Researcher: The target is a domain of unknown function (DUF) from Eubacteriales, based on an E. rectale gene description.

Target sequence: MNFELLKKNLISVIKESQIKLGYESMSFGVNYVTPSLLHLLKGADENNLDDVLYEFCEKYEDVFGSIEIAKTQSGYRLTVPAKGVDYVYSTYDDSDFLVRFIKEIRNPLATIESIIDVFKSFSNDVHIEKTENGEFDYLVYFENGEPDEFWYCIDTEDLGMTYHRFMKDDYLDFDFR

Starting minibinder: SEEEVELTKKAIEEAEKEAEKYPENSFRKKALEKAIAILKEQLEKGEPSRNNVIGVLLQYGGEPILEKVF

In silico complex, binder last:
């Protein structure tokens, strides 16, 4: 079973919190919906997802500590203990895409072009779509899933640029246009 | 704890108010509705947690209300 996609996603969610809100050495919960977990755990299905998640937690116990798994109505919650949160903090690197992206989105001189340049500095395969939905202006993501598989909604409104990122599979039946 | 229950209830309230700003077919509304459902389930199970509230709001469109909750 390949666990790298889930490992990367889990680290990325915790790291985003640390970049935006600061680091605290305490447990952190990440809530996944089943379709997103099935994407992140290729080869799993709804029948064995429980067992695959326990296998993931055992494999990385020396890195994250004892992750608590709780089944939810829409999927699973993974609660990473302080040890794992501390590990994520220790991997902070100013050259990471997420760090560079958040720094640029927070730059008062940023433009959509400077934001797209950050994406393009990490991949030759960047999807860029101007939307007509009136809620956000651009949908941007890495077509090959590197450095990550999140989709980024970018809003270029009056108070500066904001974003929301998500897994496509969180919203399987929604049209983002 | 009672503090985490109250925090979770406040997050639900703020997310519901934020979601009302958006039309029925809005992506932002659907994301907030997912966050609300997750938080309500945690209350029903007696498992509210401050850091899970943070995680849910960051994952499911709740960033605009973080300052109002915390």
């Amino acid at each position: 079973m390949n666990f790298e996609l889930l490992k990367k996603n889990l680290i990325s969610v915790i790291k985003e919190s640390q970049i935006k809100l600061g680091y605290e050495s305490m447990s952190f919960g990440v809530n996944y919906v089943t379709p997103s977990l099935l994407h992140l755990l290729k080869g799993a299905d709804e029948n064995n997802l429980d067992d695959v998640l326990y296998e993931f937690c055992e494999k990385y116990e020396d890195v994250f500590g004892s992750i608590e798994i709780a089944k939810t109505q829409s999927g699973y919650r993974l609660t990473v203990p302080a040890k794992g949160v501390d590990y994520v903090y220790s991997t902070y690197d100013d050259s990471d895409f997420l760090v560079r992206f958040i720094k640029e989105i927070r730059n008062p001189l940023a433009t959509i072009e400077s934001i797209i340049d950050v994406f393009k500095s990490f991949s030759n395969d960047v999807h860029i779509e101007k939307t007509e939905n009136g809620e956000f202006d651009y949908l941007v993501y890495f077509e090959n899933g590197e450095p990550d598989e999140f989709w980024y909604c970018i809003d270029t409104e009056d108070l500066g640029m904001t974003y929301h990122r998500f897994m496509k599979d969180d919203y399987l039946d929604f049209d983002f246009r | 704890s009672e503090e985490e229950v109250e925090l979770t209830k406040k997050a639900i309230e703020e997310a519901e108010k934020e979601a009302e700003k958006y039309p029925e077919n809005s992506f932002r509304k659907k994301a907030l509705e997912k966050a609300i459902a997750i938080l309500k389930e945690q209350l029903e199970k007696g498992e509210p947690s401050r850091n899970n509230v943070i995680g849910v709001l960051l994952q499911y469109g709740g960033e605009p209300i973080l300052e109002k909750v915390f």

Modeller: All structures and binding outcomes here are computed, not measured.

Researcher: What do p.Arg28Ile, p.Pro64Arg and p.Glu67Arg do to the binder? Arg28 rests against target Glu135 and hydrogen-bonds to it through its backbone, while Pro64 and Glu67 lack lasting partners.

Modeller: Together they are predicted to strengthen binding, so this mutant becomes the parent. Ile28 keeps the Glu135 contacts, Arg64 forms a salt bridge with target Asp155, and Arg67 grazes target Met161 and Thr162. The new charge pair may help, though no replacement is isolated.

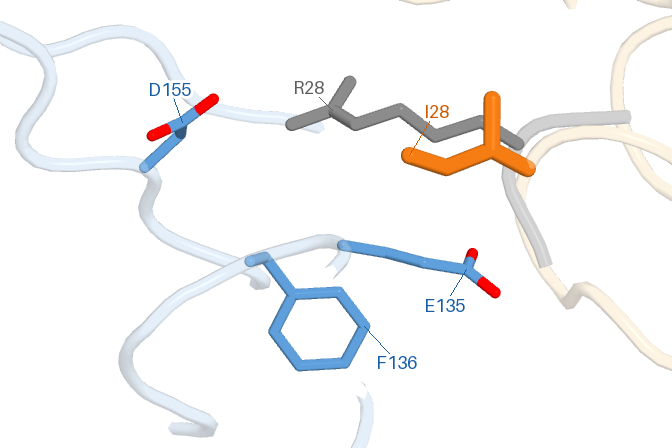
The p.Arg28Ile site, with the old side chain gray, the new one orange, and target Glu135, Phe136 and Asp155 blue. Throughout, dashed lines are the polar contacts of just the one model drawn; the discussion ignores those that don't recur across predictions.

Researcher: And p.Ile38Gln with p.Glu63Val? Ile38 lies against target Asn31; Glu63 pairs with target Lys20 and touches Thr162.

Modeller: Predicted affinity falls. Gln38 only brushes target Asn31 and Ser74, and Val63 meets target Tyr163 but cannot form a salt bridge. Lost packing or lost charge could be responsible.

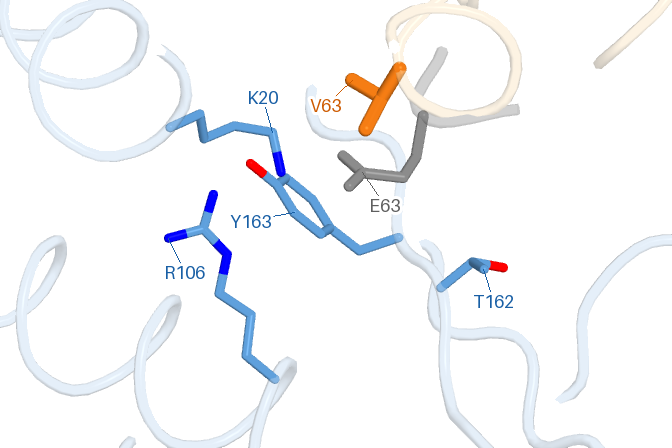
The p.Glu63Val site with target Lys20, Arg106, Thr162 and Tyr163.

Researcher: What about p.Phe27Leu with p.Glu41Arg? Phe27 sits among target Cys153, Phe166, Tyr171, Phe174 and Phe176. Glu41 contacts target Thr72 and Gln73, hydrogen-bonding to the latter's backbone.

Modeller: The predicted effect is strongly negative. Leu27 retains the aromatic neighbours, whereas Arg41 disengages from the target loop, which may be the greater cost.

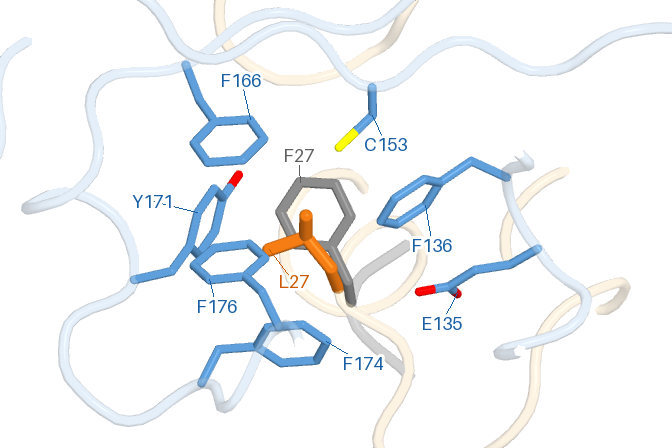
The p.Phe27Leu site with target Cys153, Phe166, Tyr171, Phe174 and Phe176.

Researcher: How does p.Glu41Gln alone fare against that loop?

Modeller: It is predicted to be deleterious. Gln41 loses the hydrogen bond and hardly meets the loop. Since the side chains are similar in size, the carboxylate probably matters as a hydrogen-bond acceptor.

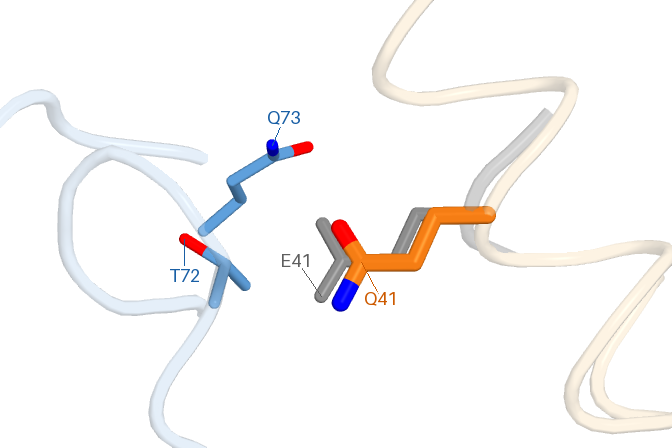
The p.Glu41Gln site with target Thr72 and Gln73.

Researcher: What of p.Lys34Asn, p.Ile38Ser and p.Tyr60Gln? Lys34 touches target Val33 and Tyr171. Ile38 and Tyr60 both contact target Asn31, with Tyr60 hydrogen-bonding to its backbone.

Modeller: This mutant is predicted to weaken binding. All three smaller side chains make only glancing contacts, suggesting they fill the space poorly, but their effects cannot be separated.

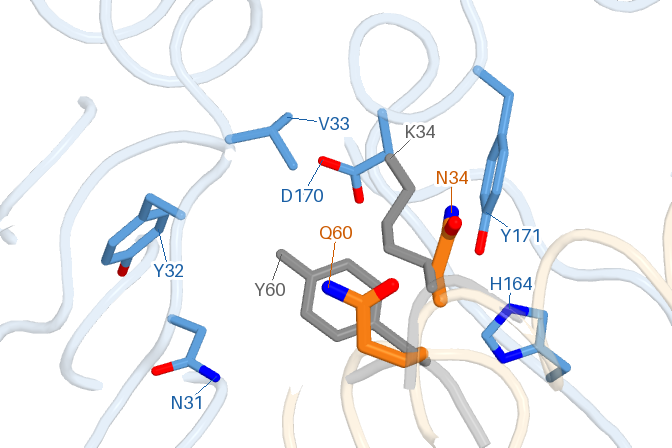
The p.Tyr60Gln and p.Lys34Asn sites with target Asn31, Val33, His164 and Tyr171.

Researcher: Gly62, in a binder loop, skims target His164. What does p.Gly62Tyr do?

Modeller: It is predicted to be neutral, and the parent stays. Tyr62 settles against that histidine, but the added contact apparently brings no net gain.

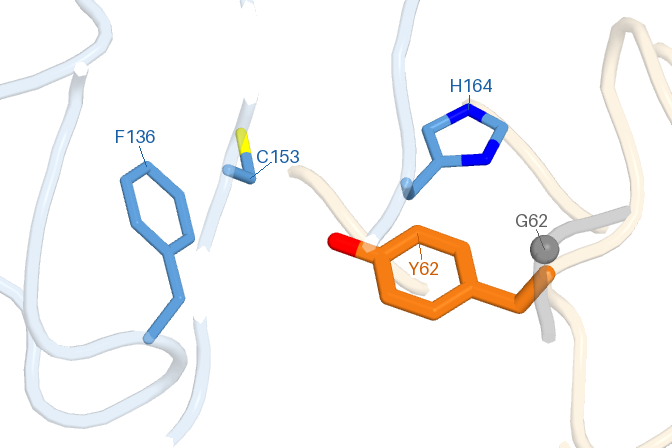
The p.Gly62Tyr site with target Phe136, Cys153 and His164.

Researcher: And p.Tyr60Ile, replacing the third-helix tyrosine bonded to target Asn31?

Modeller: Predicted affinity falls sharply. Ile60 merely grazes target Tyr171, binder Ile38 leaves target Asn31, and binder Arg50 loses its salt bridge to target Glu24. Tyrosine's reach and hydroxyl probably anchor the binder to the target strand.

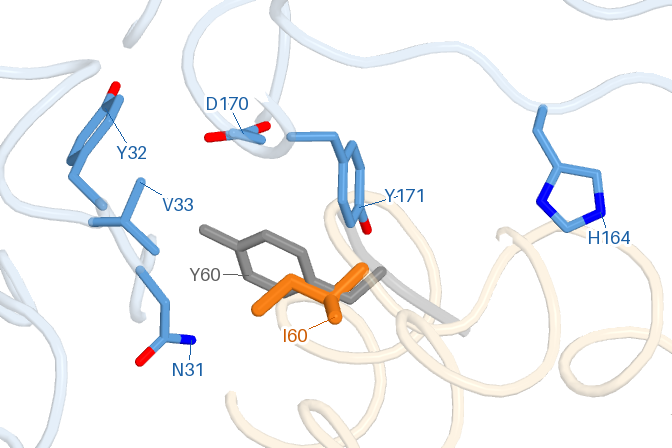
The p.Tyr60Ile site with target Asn31, Tyr32, Val33 and Tyr171.

Researcher: What happens with p.Ile28Asp and p.Asn51Thr? Ile28 contacts target Glu135, while Asn51 touches target Phe28 and hydrogen-bonds to the backbone of target Ser27.

Modeller: They are predicted to be highly deleterious. The mutant cannot be placed reliably on the target, so its contacts are unknown. Repulsion between Asp28 and target Glu135 is plausible, as is loss of the asparagine's hydrogen bond.

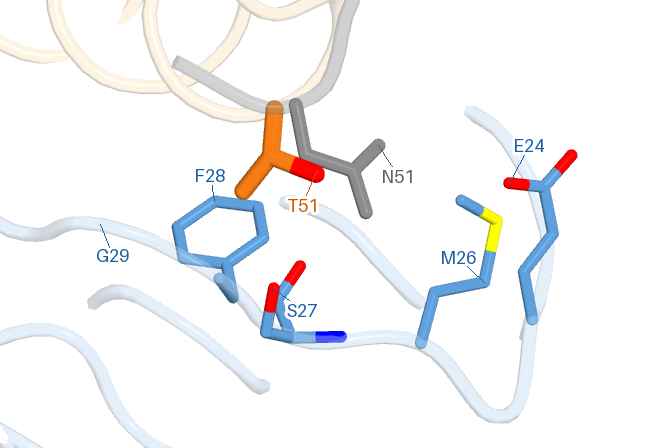
The p.Asn51Thr site, overlaid on the parent's pose, with target Met26, Ser27 and Phe28.

Researcher: How about p.Asn25Gly with p.Glu63Asp? Asn25, in a loop, brushes target Phe174; Glu63, in the fourth helix, pairs with target Lys20.

Modeller: The predicted effect is positive, making this the parent. Gly25 has no lasting contact. Asp63 forms salt bridges with target Lys20 and Arg106, and lies against target Tyr163 with a hydrogen bond between their backbones. The shorter acid seems to fit this basic patch, although glycine may contribute.

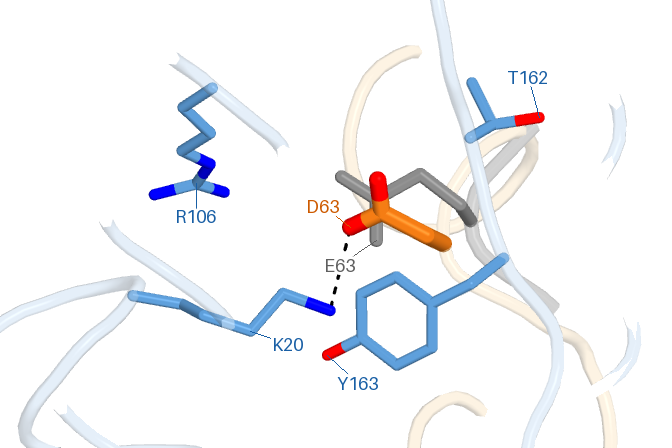
The p.Glu63Asp site with target Lys20, Arg106, Thr162 and Tyr163.

Researcher: Leu58 leans on Glu16 and Ser17 in a target helix. What does p.Leu58Ile do?

Modeller: Predicted affinity rises, and this mutant becomes the parent. Ile58 keeps the same partners, so local contacts do not explain the gain. Among other shifts, binder Ile28 and Ala31 now reach target Phe166, suggesting subtly different seating.

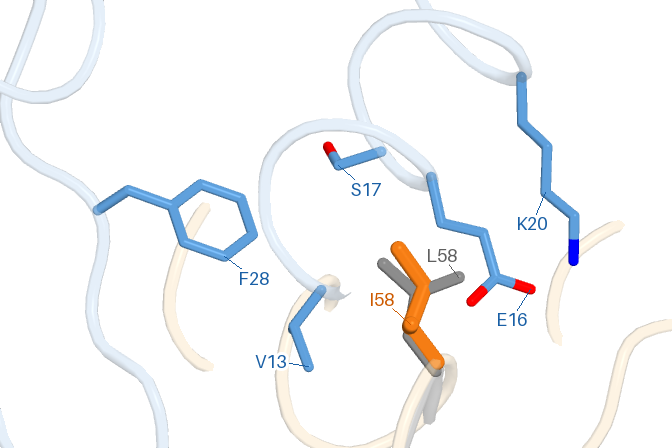
The p.Leu58Ile site with target Val13, Glu16, Ser17 and Lys20.

Researcher: And p.Ile58Asn at that helix, with p.Arg64Tyr? Arg64 pairs with target Asp155 and contacts Thr162, including through a backbone hydrogen bond.

Modeller: The pair is predicted to weaken binding greatly. Asn58 touches target Glu16 and hydrogen-bonds to target Lys20, while Tyr64 keeps only the threonine packing. Losing the salt bridge, the nonpolar side chain at 58, or both could explain it.

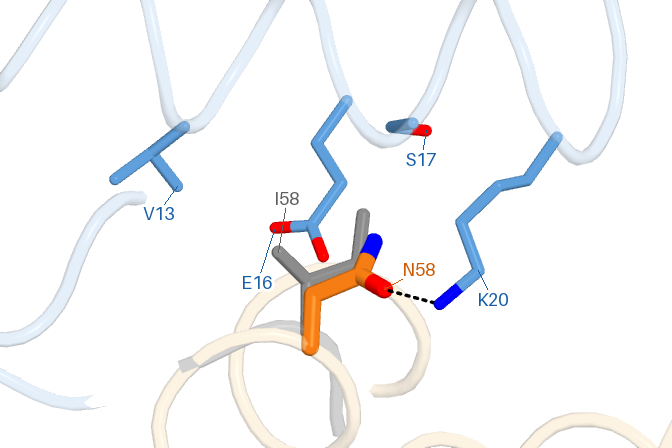
The p.Ile58Asn site with target Val13, Glu16, Ser17 and Lys20.

Researcher: What about p.Lys34Arg, p.Glu41Gln and p.Phe70Ser? The old residues touch target Val33, the Thr72–Gln73 loop and Leu21, respectively.

Modeller: The predicted effect is negative. Arg34 and Ser70 keep those neighbours, and Arg34 adds a hydrogen bond to the backbone of target Asp170. Gln41 again loosens the loop contact, making it a likely contributor given its earlier effect alone.

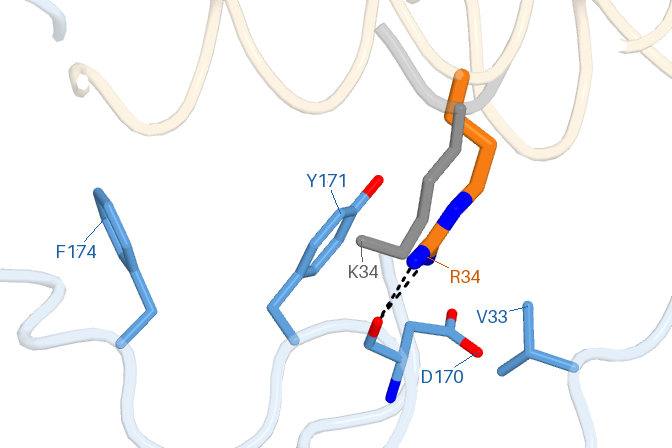
The p.Lys34Arg site with target Val33, Asp170 and Tyr171.

Researcher: In the binder's second helix, Ala31 meets target Phe166 and Lys34 meets target Val33. How do p.Ala31Arg and p.Lys34Leu fare?

Modeller: Predicted affinity is essentially unchanged, so the parent remains. Leu34 preserves the valine contact, and Arg31 skims target Arg165, Phe166 and Asp170. Lysine's charge seems dispensable in this combination.

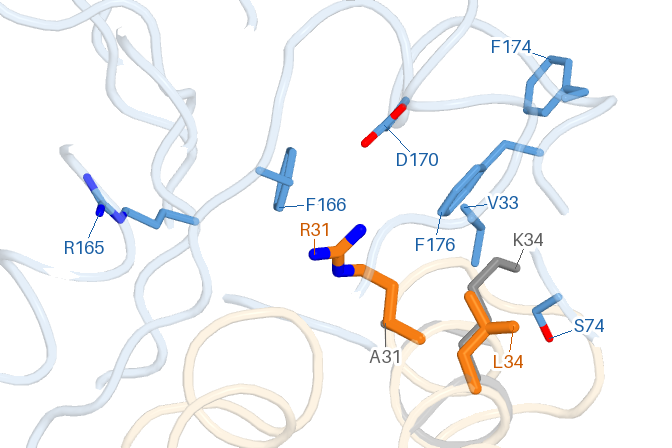
The p.Lys34Leu and p.Ala31Arg sites with target Val33, Arg165, Phe166 and Asp170.

Researcher: And p.Phe27Arg? Phe27 now rests on target Phe166, Asp170, Tyr171 and Phe174, with its backbone bonded to target Glu135.

Modeller: The replacement is predicted to be neutral and is not kept. Arg27 retains the backbone bond, lies against target Tyr171 and Phe174, and hydrogen-bonds to that tyrosine's backbone. This may compensate for losing the ring.

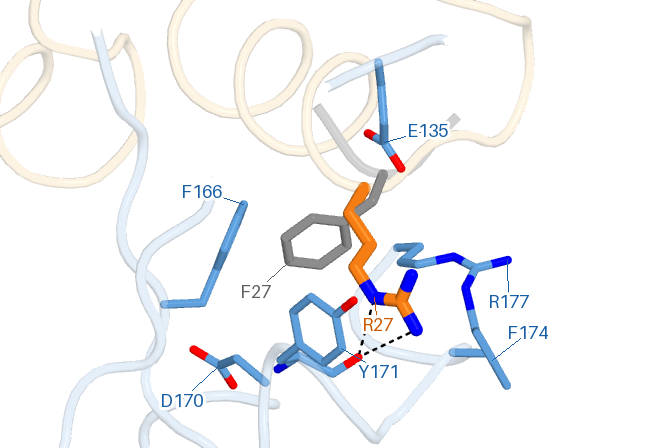
The p.Phe27Arg site with target Glu135, Phe166, Tyr171 and Phe174.

Researcher: What do p.Ile54Asn and p.Ile58Thr do? Ile54 sits against target Leu21 and Phe28, and Ile58 against target Glu16 and Ser17.

Modeller: They are predicted to be deleterious. Asn54 trades the leucine contact for a hydrogen bond to target Ser17, while Thr58 keeps its neighbours. This face of the third helix probably suits nonpolar side chains better.

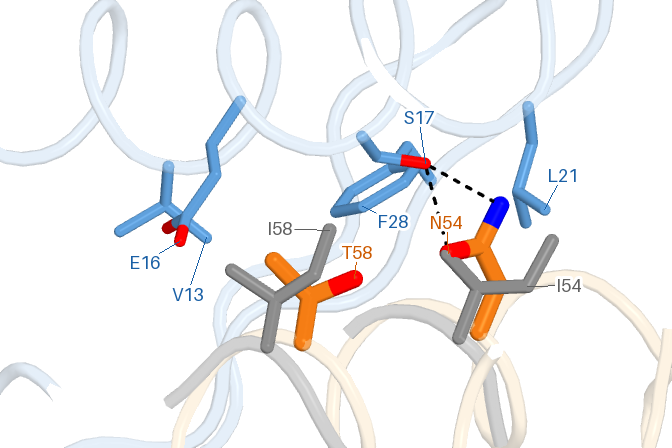
The p.Ile58Thr and p.Ile54Asn sites with target Glu16, Ser17, Leu21 and Phe28.

Researcher: Which design is best overall?

Modeller: The one carrying p.Asn25Gly, p.Arg28Ile, p.Leu58Ile, p.Glu63Asp, p.Pro64Arg and p.Glu67Arg. Its predicted binding is far stronger than the starting design's, with a confidently modelled interface.

Final sequence: SEEEVELTKKAIEEAEKEAEKYPEGSFIKKALEKAIAILKEQLEKGEPSRNNVIGVLIQYGGDRILRKVF

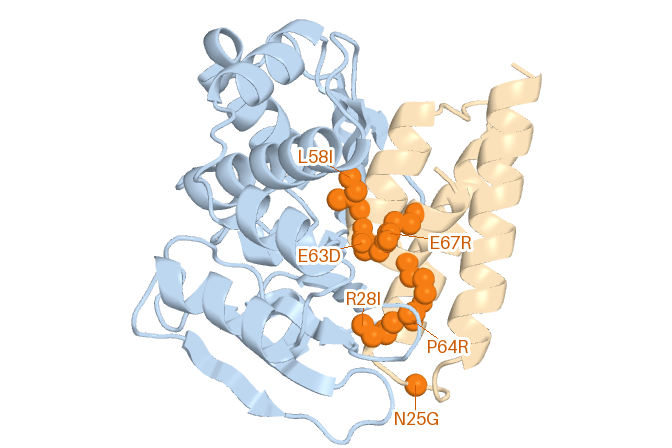
The final complex, with the target pale blue, the binder pale orange, and changed side chains as orange spheres.

Researcher: What does this target want from a binder?

Modeller: The predictions favor binder Glu41 and Tyr60 for hydrogen bonds to the target backbone, and isoleucine over leucine at 58; single replacements support each. Combined replacements suggest a short acid at 63 for target Lys20 and Arg106, arginine at 64 for target Asp155, nonpolar side chains at 28, 38 and 54, and asparagine at 51. Binder position 27 accepts phenylalanine or arginine against the target's aromatic patch, while 31, 34 and 62 show some tolerance.

The predictions disfavor giving up Glu41 or Tyr60, and combinations that remove the salt bridges at 63 or 64, put an acid at 28, or make 54 and 58 polar, even when a new hydrogen bond forms.